The target is a LamD-like capsid decoration protein from Zierdtviridae.

Target sequence: MAGLTPTRTNNQNVRDHTWLASREGVENARSITLHYASLNAAGTHKLENWVRGGTPLGEITTAGATKGQLGLYDPTATDGRQKHAGFLLDSVQLSDPVTGQANTPITGALHQRGQVLVNRLPVAFDASDADVSPYFIYRTQ

Starting minibinder sequence: SNLYYSEEEIEYLLRVLEEYIERYGADKDLREFQKEAEERKDGMTSREFYDFYLNWLLRKMAEKDQ

Co-folded model of the target and the binder:
């Protein structure tokens, strides 16, 4: 069986933490499984087949195979992702760049407390929404 | 003056925030303040914002502990 060479190297950009105002919380990030379907949706949170660090996440609470996975925070969702849980700490590859096949299960790190520079996040993010995590201090630049 | 705060100062602020949430939850007072802080941060230095945020937390907790 031929193995495919999986991915382009992007190690400097994987840990681009320009959206962090400070390093607090980084060492305590929670290991999570990412929800492929919501994160694979088109949007500025993606760069090709990668989801960018700083992407806001919400945990799926709906019963089923994806319960407990962290997907794209979406205030209009009804599956649990409408409640902001934190931010993806480091960029993560969602799929193989050659075959397009999803890398499930996809492991990431959830940043759960700290200071965040809202204007450097990969998506527009309204820090004033009621379901946004209260454990962060949100700042502009 | 110091325009930036140290790792220790940031950690202290975050722990005070966490203590607030542990004691009172993310209640209406906290949510209204966090919204105000977001709206006002562009008019403050980093030191002013730190002091603004920390002083609010400590005052509010003292009020609620009465």

All structures and effects described here are computed predictions, and none has been verified by measurement.

Applied to the starting binder, which is the first template, Q34L is predicted to be highly detrimental to binding. Q34, in binder helix 2, lies against target P134 and hydrogen-bonds to its backbone. Leucine has no polar group to make that bond, which may be why the variant cannot be placed reliably on the target. Q34 is retained.

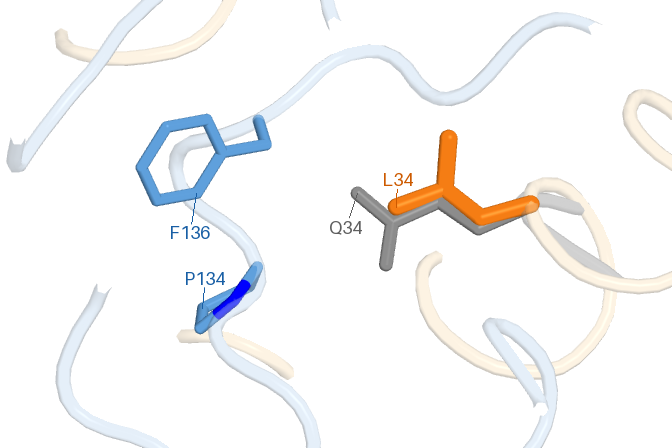
Q34L overlaid on the template's pose near target P134 and F136, with the old side chain in gray, the new one in orange and target residues in blue. In every panel, a dashed line is a polar contact in that particular model; the text follows the consensus of the predictions, so the two can differ.

The predicted effect of K35S+F49I is to leave binding about as it is. Position 35 in binder helix 2 only grazes target S128, whether it holds lysine or serine. In helix 3, F49 rests on target I137 and R139, while the smaller isoleucine reaches only R139. That loss has no evident cost in this pairing, and neither change is kept.

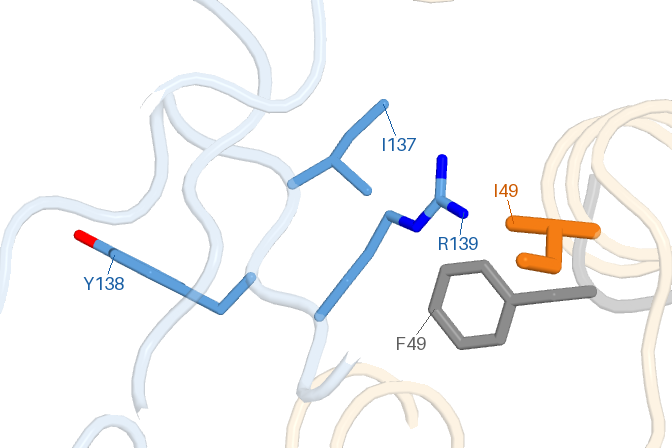
F49I with target I137, Y138 and R139.

Q34Y is expected to weaken binding greatly. No dependable bound arrangement emerges for this variant. Tyrosine can donate a hydrogen bond, but its hydroxyl sits at the end of a rigid ring and probably cannot meet the backbone of target P134 as the glutamine amide does. The template is unchanged.

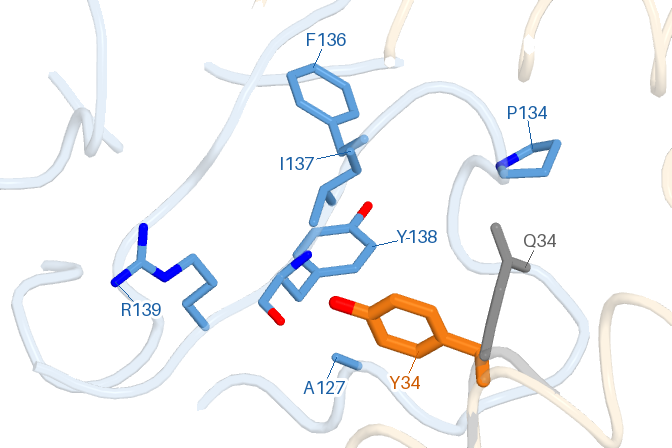
Q34Y overlaid on the template's pose, with target A127, P134 and F136 to R139.

In binder helix 1, I10G is predicted to be beneficial for binding. I10 sits against target S22, E24 and Q115, whereas glycine only skims E24 and Q115. Reduced contact does not itself explain the gain, although a branched hydrophobic side chain may be a poor match for this polar patch. I10G is carried forward.

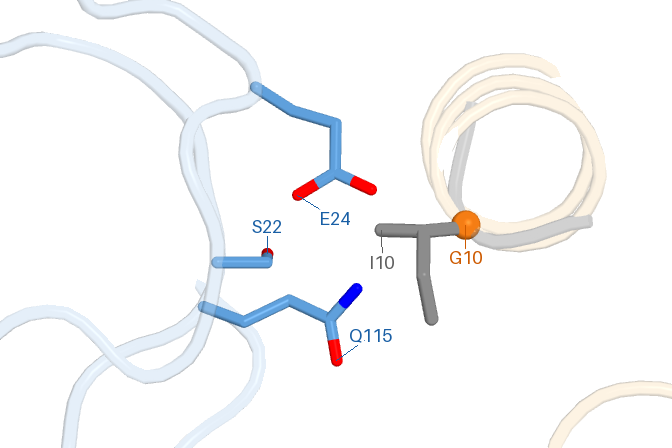
I10G with target S22, E24 and Q115.

The modelled effect of S46L is to strengthen binding. In binder helix 3, a serine hydrogen bond to target R139 gives way to a marginal leucine contact. Elsewhere, binder E38 gains packing against target Y138, while binder K41 loses contact with target R139 and T140, and binder D42 loses its hydrogen bond to T140. These mixed shifts offer no clear cause for the improvement. S46L joins I10G in the template.

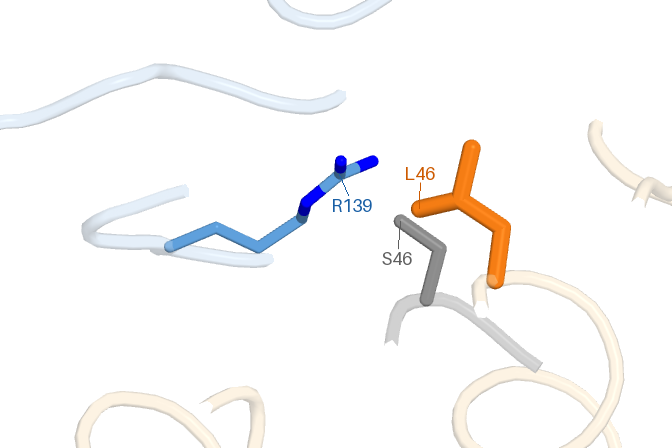
S46L with target R139.

E11D+E38Y is expected to leave binding essentially unchanged. In binder helix 1, the shorter aspartate preserves the salt bridge to target R113, and binder E18 gains packing against that arginine. In helix 2, Y38 keeps the glutamate's contacts with target V118, Y138 and R139 and adds packing against A127 and T140, but a backbone hydrogen bond to T140 disappears. The separate effects of the two changes are unknown, and neither is adopted.

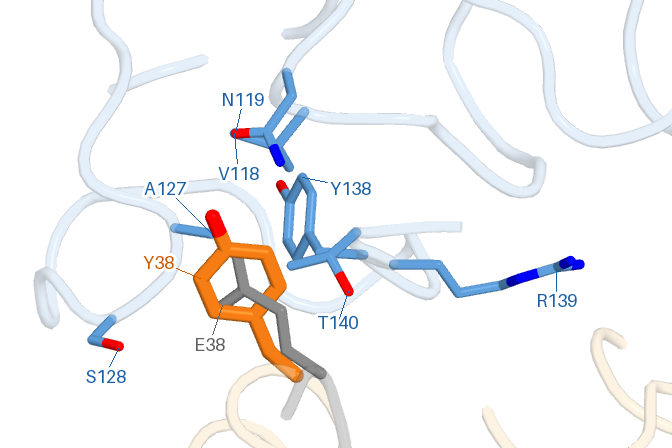
E38Y with target residues including V118, A127, Y138, R139 and T140.

Applied to this template, R15L is predicted to be neutral for binding. R15, in binder helix 1, places a positive charge near target R113. Leucine removes the like-charge pairing but makes little contact of its own, and the outcome suggests that any repulsion is minor. R15 stays.

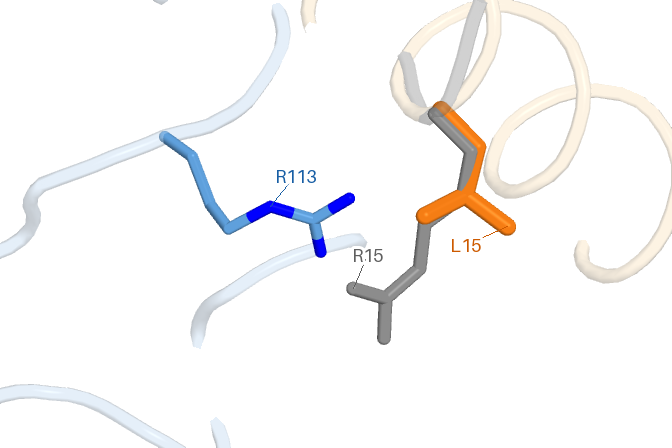
R15L with target R113.

The computed effect of I21Y is to weaken binding severely. I21, in binder helix 1, nestles against target P134 and Y135, whose rings offer a natural surface for an aliphatic side chain. With tyrosine, the binder's placement becomes uncertain, perhaps because the longer aromatic group does not fit there. The change is dropped.

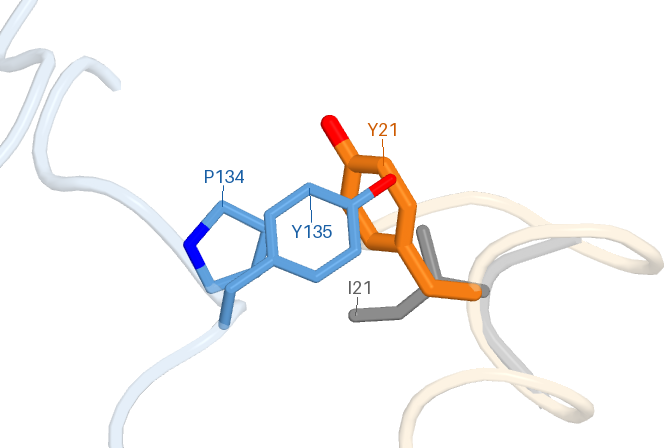
I21Y overlaid on the template's pose, with target P134 and Y135.

I21W+K41L is expected to weaken binding greatly. In the template, I21 covers target P134 and Y135, and K41 in binder helix 2 touches target Q141. The variant yields no trustworthy complex. Crowding by tryptophan would agree with the I21Y result, but a contribution from K41L cannot be excluded. Neither change is kept.

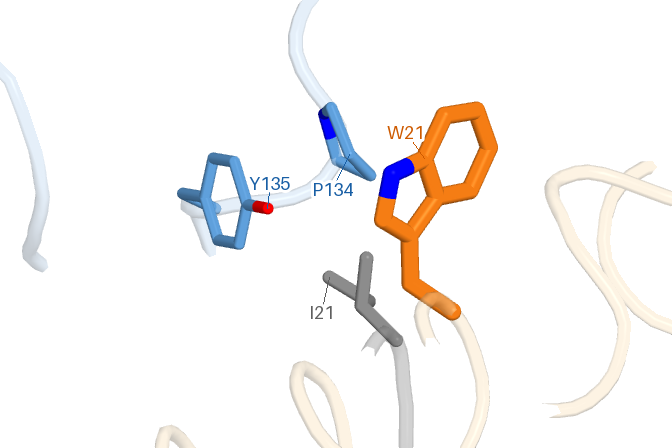
I21W with target P134 and Y135.

On the same template, Q34F is predicted to be highly detrimental to binding. The phenyl ring lies against target P134 but cannot hydrogen-bond to its backbone. Binder L17 and R31 also lose their packing against target Y135 and P134, respectively, and new contacts with target S128 and T140 evidently do not compensate. Leucine, tyrosine and phenylalanine all fare poorly here, which points to a need for the slim, hydrogen-bonding glutamine. Q34 remains.

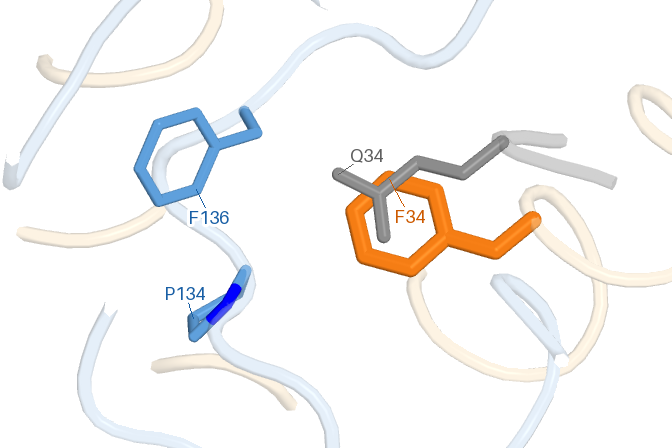
Q34F with target P134 and F136.

The predicted effect of E38F+K41S, both in binder helix 2, is to strengthen binding. F38 gives up the backbone hydrogen bond to target T140 but spreads across V118, A127, Y138, R139 and T140, a partly hydrophobic surface that plausibly suits a ring better than a carboxylate. S41 exchanges the lysine's contact with target Q141 for packing against R139 and hydrogen bonds to the backbone and side chain of T140. Binder Y5 and L46 also settle against target Q115 and R139, respectively.

Neither change is tested alone, and Y38 reaches the same residues in E11D+E38Y without a net gain, so the credit belongs to the pair. Both enter the template.

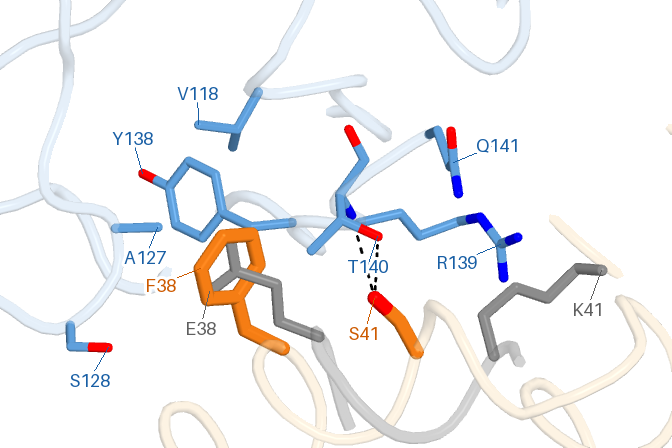
E38F+K41S with target V118, A127, S128 and Y138 to Q141.

L46E is expected to leave binding much the same. Glutamate at this binder helix 3 position lies along target R139, as leucine does, and adds a salt bridge to it. The cost of stripping water from the charged groups may offset their attraction. The template keeps L46.

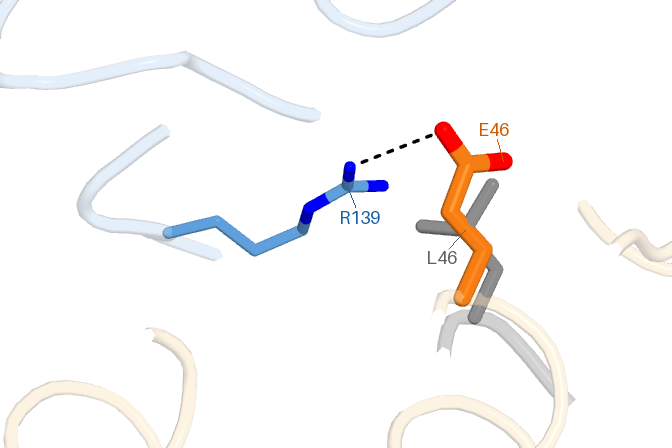
L46E with target R139.

In binder helix 2, R31K is predicted to be neutral for binding. R31 donates hydrogen bonds to the backbone of target A130 and V132 and leans on P134. Lysine keeps only the bond to A130, while binder D42 gains packing and a hydrogen bond with target T140. The arginine's wider reach across this target loop appears dispensable, but with no gain from the change, R31 stays.

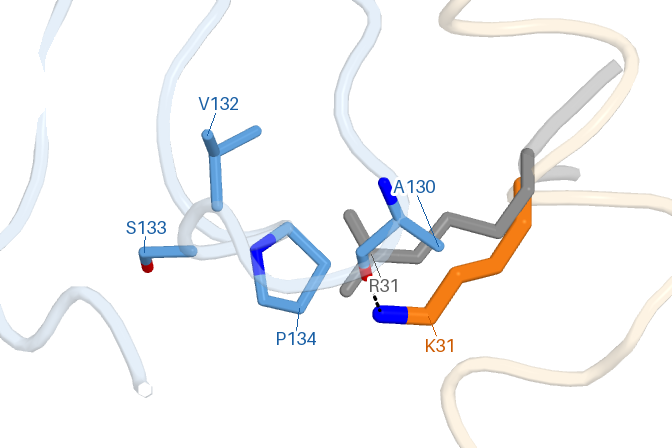
R31K with target A130, V132, S133 and P134.

The modelled effect of F49I alone is to weaken binding. As before, isoleucine in binder helix 3 holds on to target R139 but loses I137, a hydrophobic strand residue that binder L13, L14 and Y53 also cover. Poorer burial of I137 is a plausible cost. However, the same loss is tolerated alongside K35S in the starting binder, and the contacts do not explain the difference. F49 is retained.

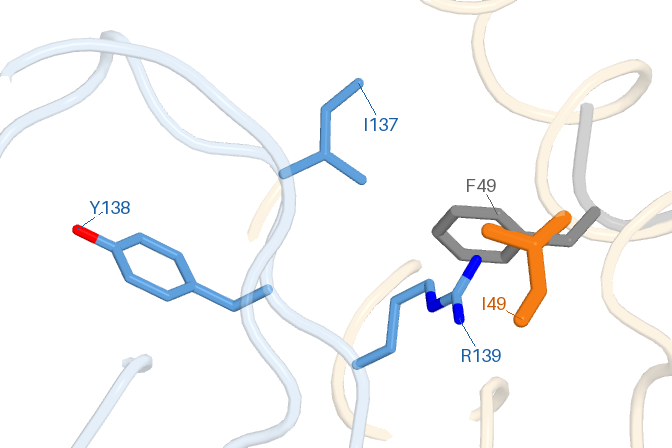
F49I with target I137, Y138 and R139.

L46D is expected to leave binding about unchanged. Aspartate replaces the leucine's packing against target R139 with a salt bridge, and binder N2 picks up hydrogen bonds to the backbone of target L20 and A21. As with L46E, an acidic side chain seems to serve about as well as a hydrophobic one beside this arginine. L46 remains in the template.

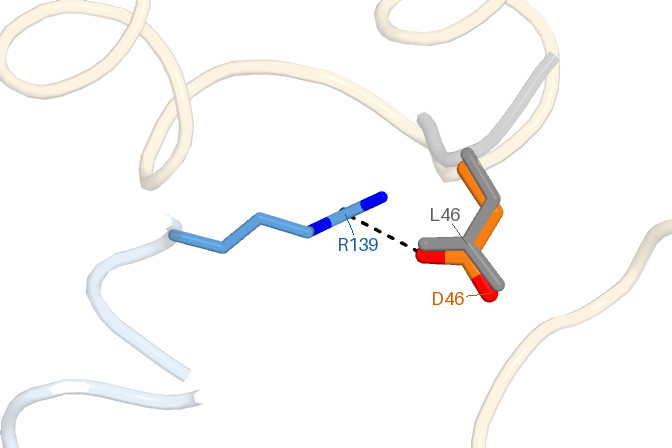
L46D with target R139.

Applied to this template, D42Y is predicted to be highly detrimental to binding. D42 lies in the binder loop between helices 2 and 3, where it touches and hydrogen-bonds to Q141, the last residue of the target chain shown. The tyrosine variant has no well-defined position on the target. Loss of that bond, added bulk or an altered loop shape could each be responsible. The change is dropped.

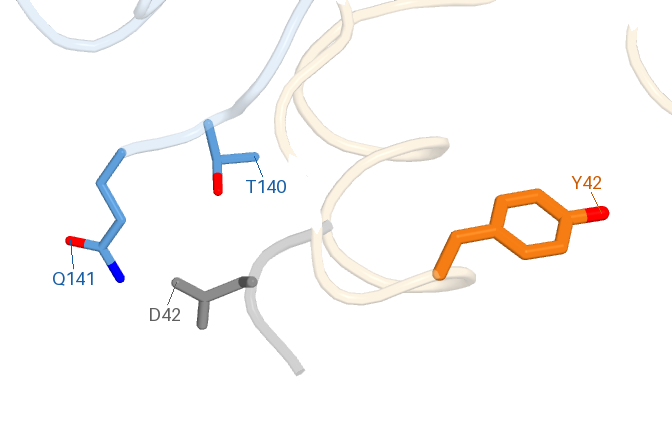
D42Y overlaid on the template's pose, with target T140 and Q141.

The computed effect of R31Q is to leave binding roughly as it is. Glutamine in binder helix 2 merely brushes target A130, giving up the backbone hydrogen bonds to A130 and V132 and the contact with P134. Together with R31K, this suggests that neither those contacts nor the positive charge contribute much. The template is unchanged.

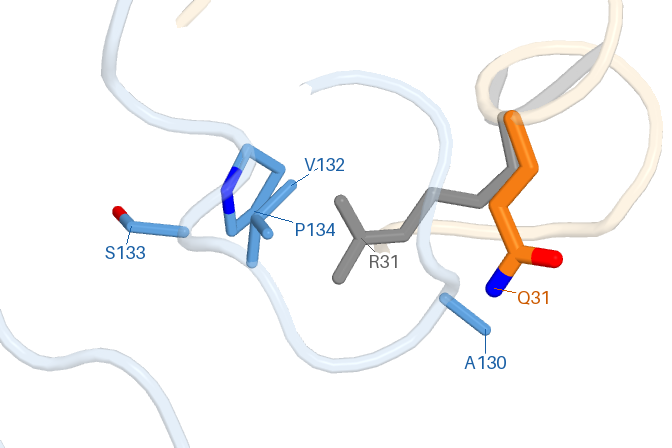
R31Q with target A130, V132, S133 and P134.

The best design overall carries I10G+E38F+K41S+S46L. It has a confidently modelled interface and is predicted to bind far better than the starting binder.

Its sequence: SNLYYSEEEGEYLLRVLEEYIERYGADKDLREFQKEAFERSDGMTLREFYDFYLNWLLRKMAEKDQ

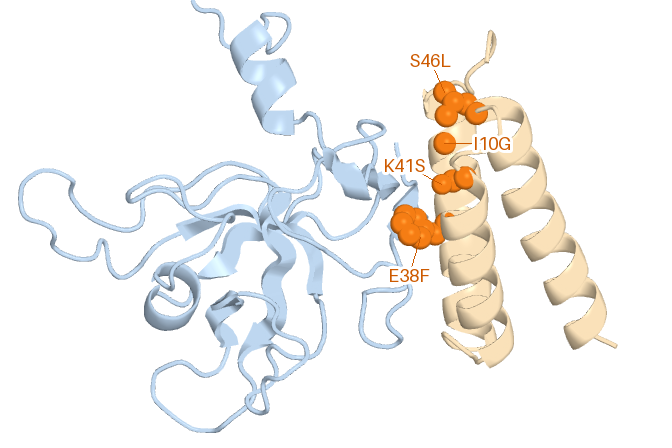
The whole final complex, with the target in pale blue, the binder in pale orange and side chains that differ from the start as orange spheres.

Against this target, the predictions favor a binder that covers the stretch from P134 to Q141. At target P134 and Y135, they favor a compact aliphatic residue at binder position 21 and a glutamine at 34 that bonds to the P134 backbone. Around target I137, the modelled interface rests on binder L13, L14, F49 and Y53. Only F49 among these is varied, and it is preferred to isoleucine in the best design. Toward target V118 and Y138 to Q141, the favored combination is an aromatic F38 with a small, hydrogen-bonding S41, followed by D42.

Glycine is preferred to isoleucine at binder position 10. At 46, leucine is preferred to serine, and acidic residues do about as well as leucine. Positions 15 and 31 tolerate the changes tried, while binder E11 and E18 pair with target R113 in the best design. The predictions argue most strongly against large aromatic residues at binder position 21, leucine or aromatics at 34, and tyrosine at 42.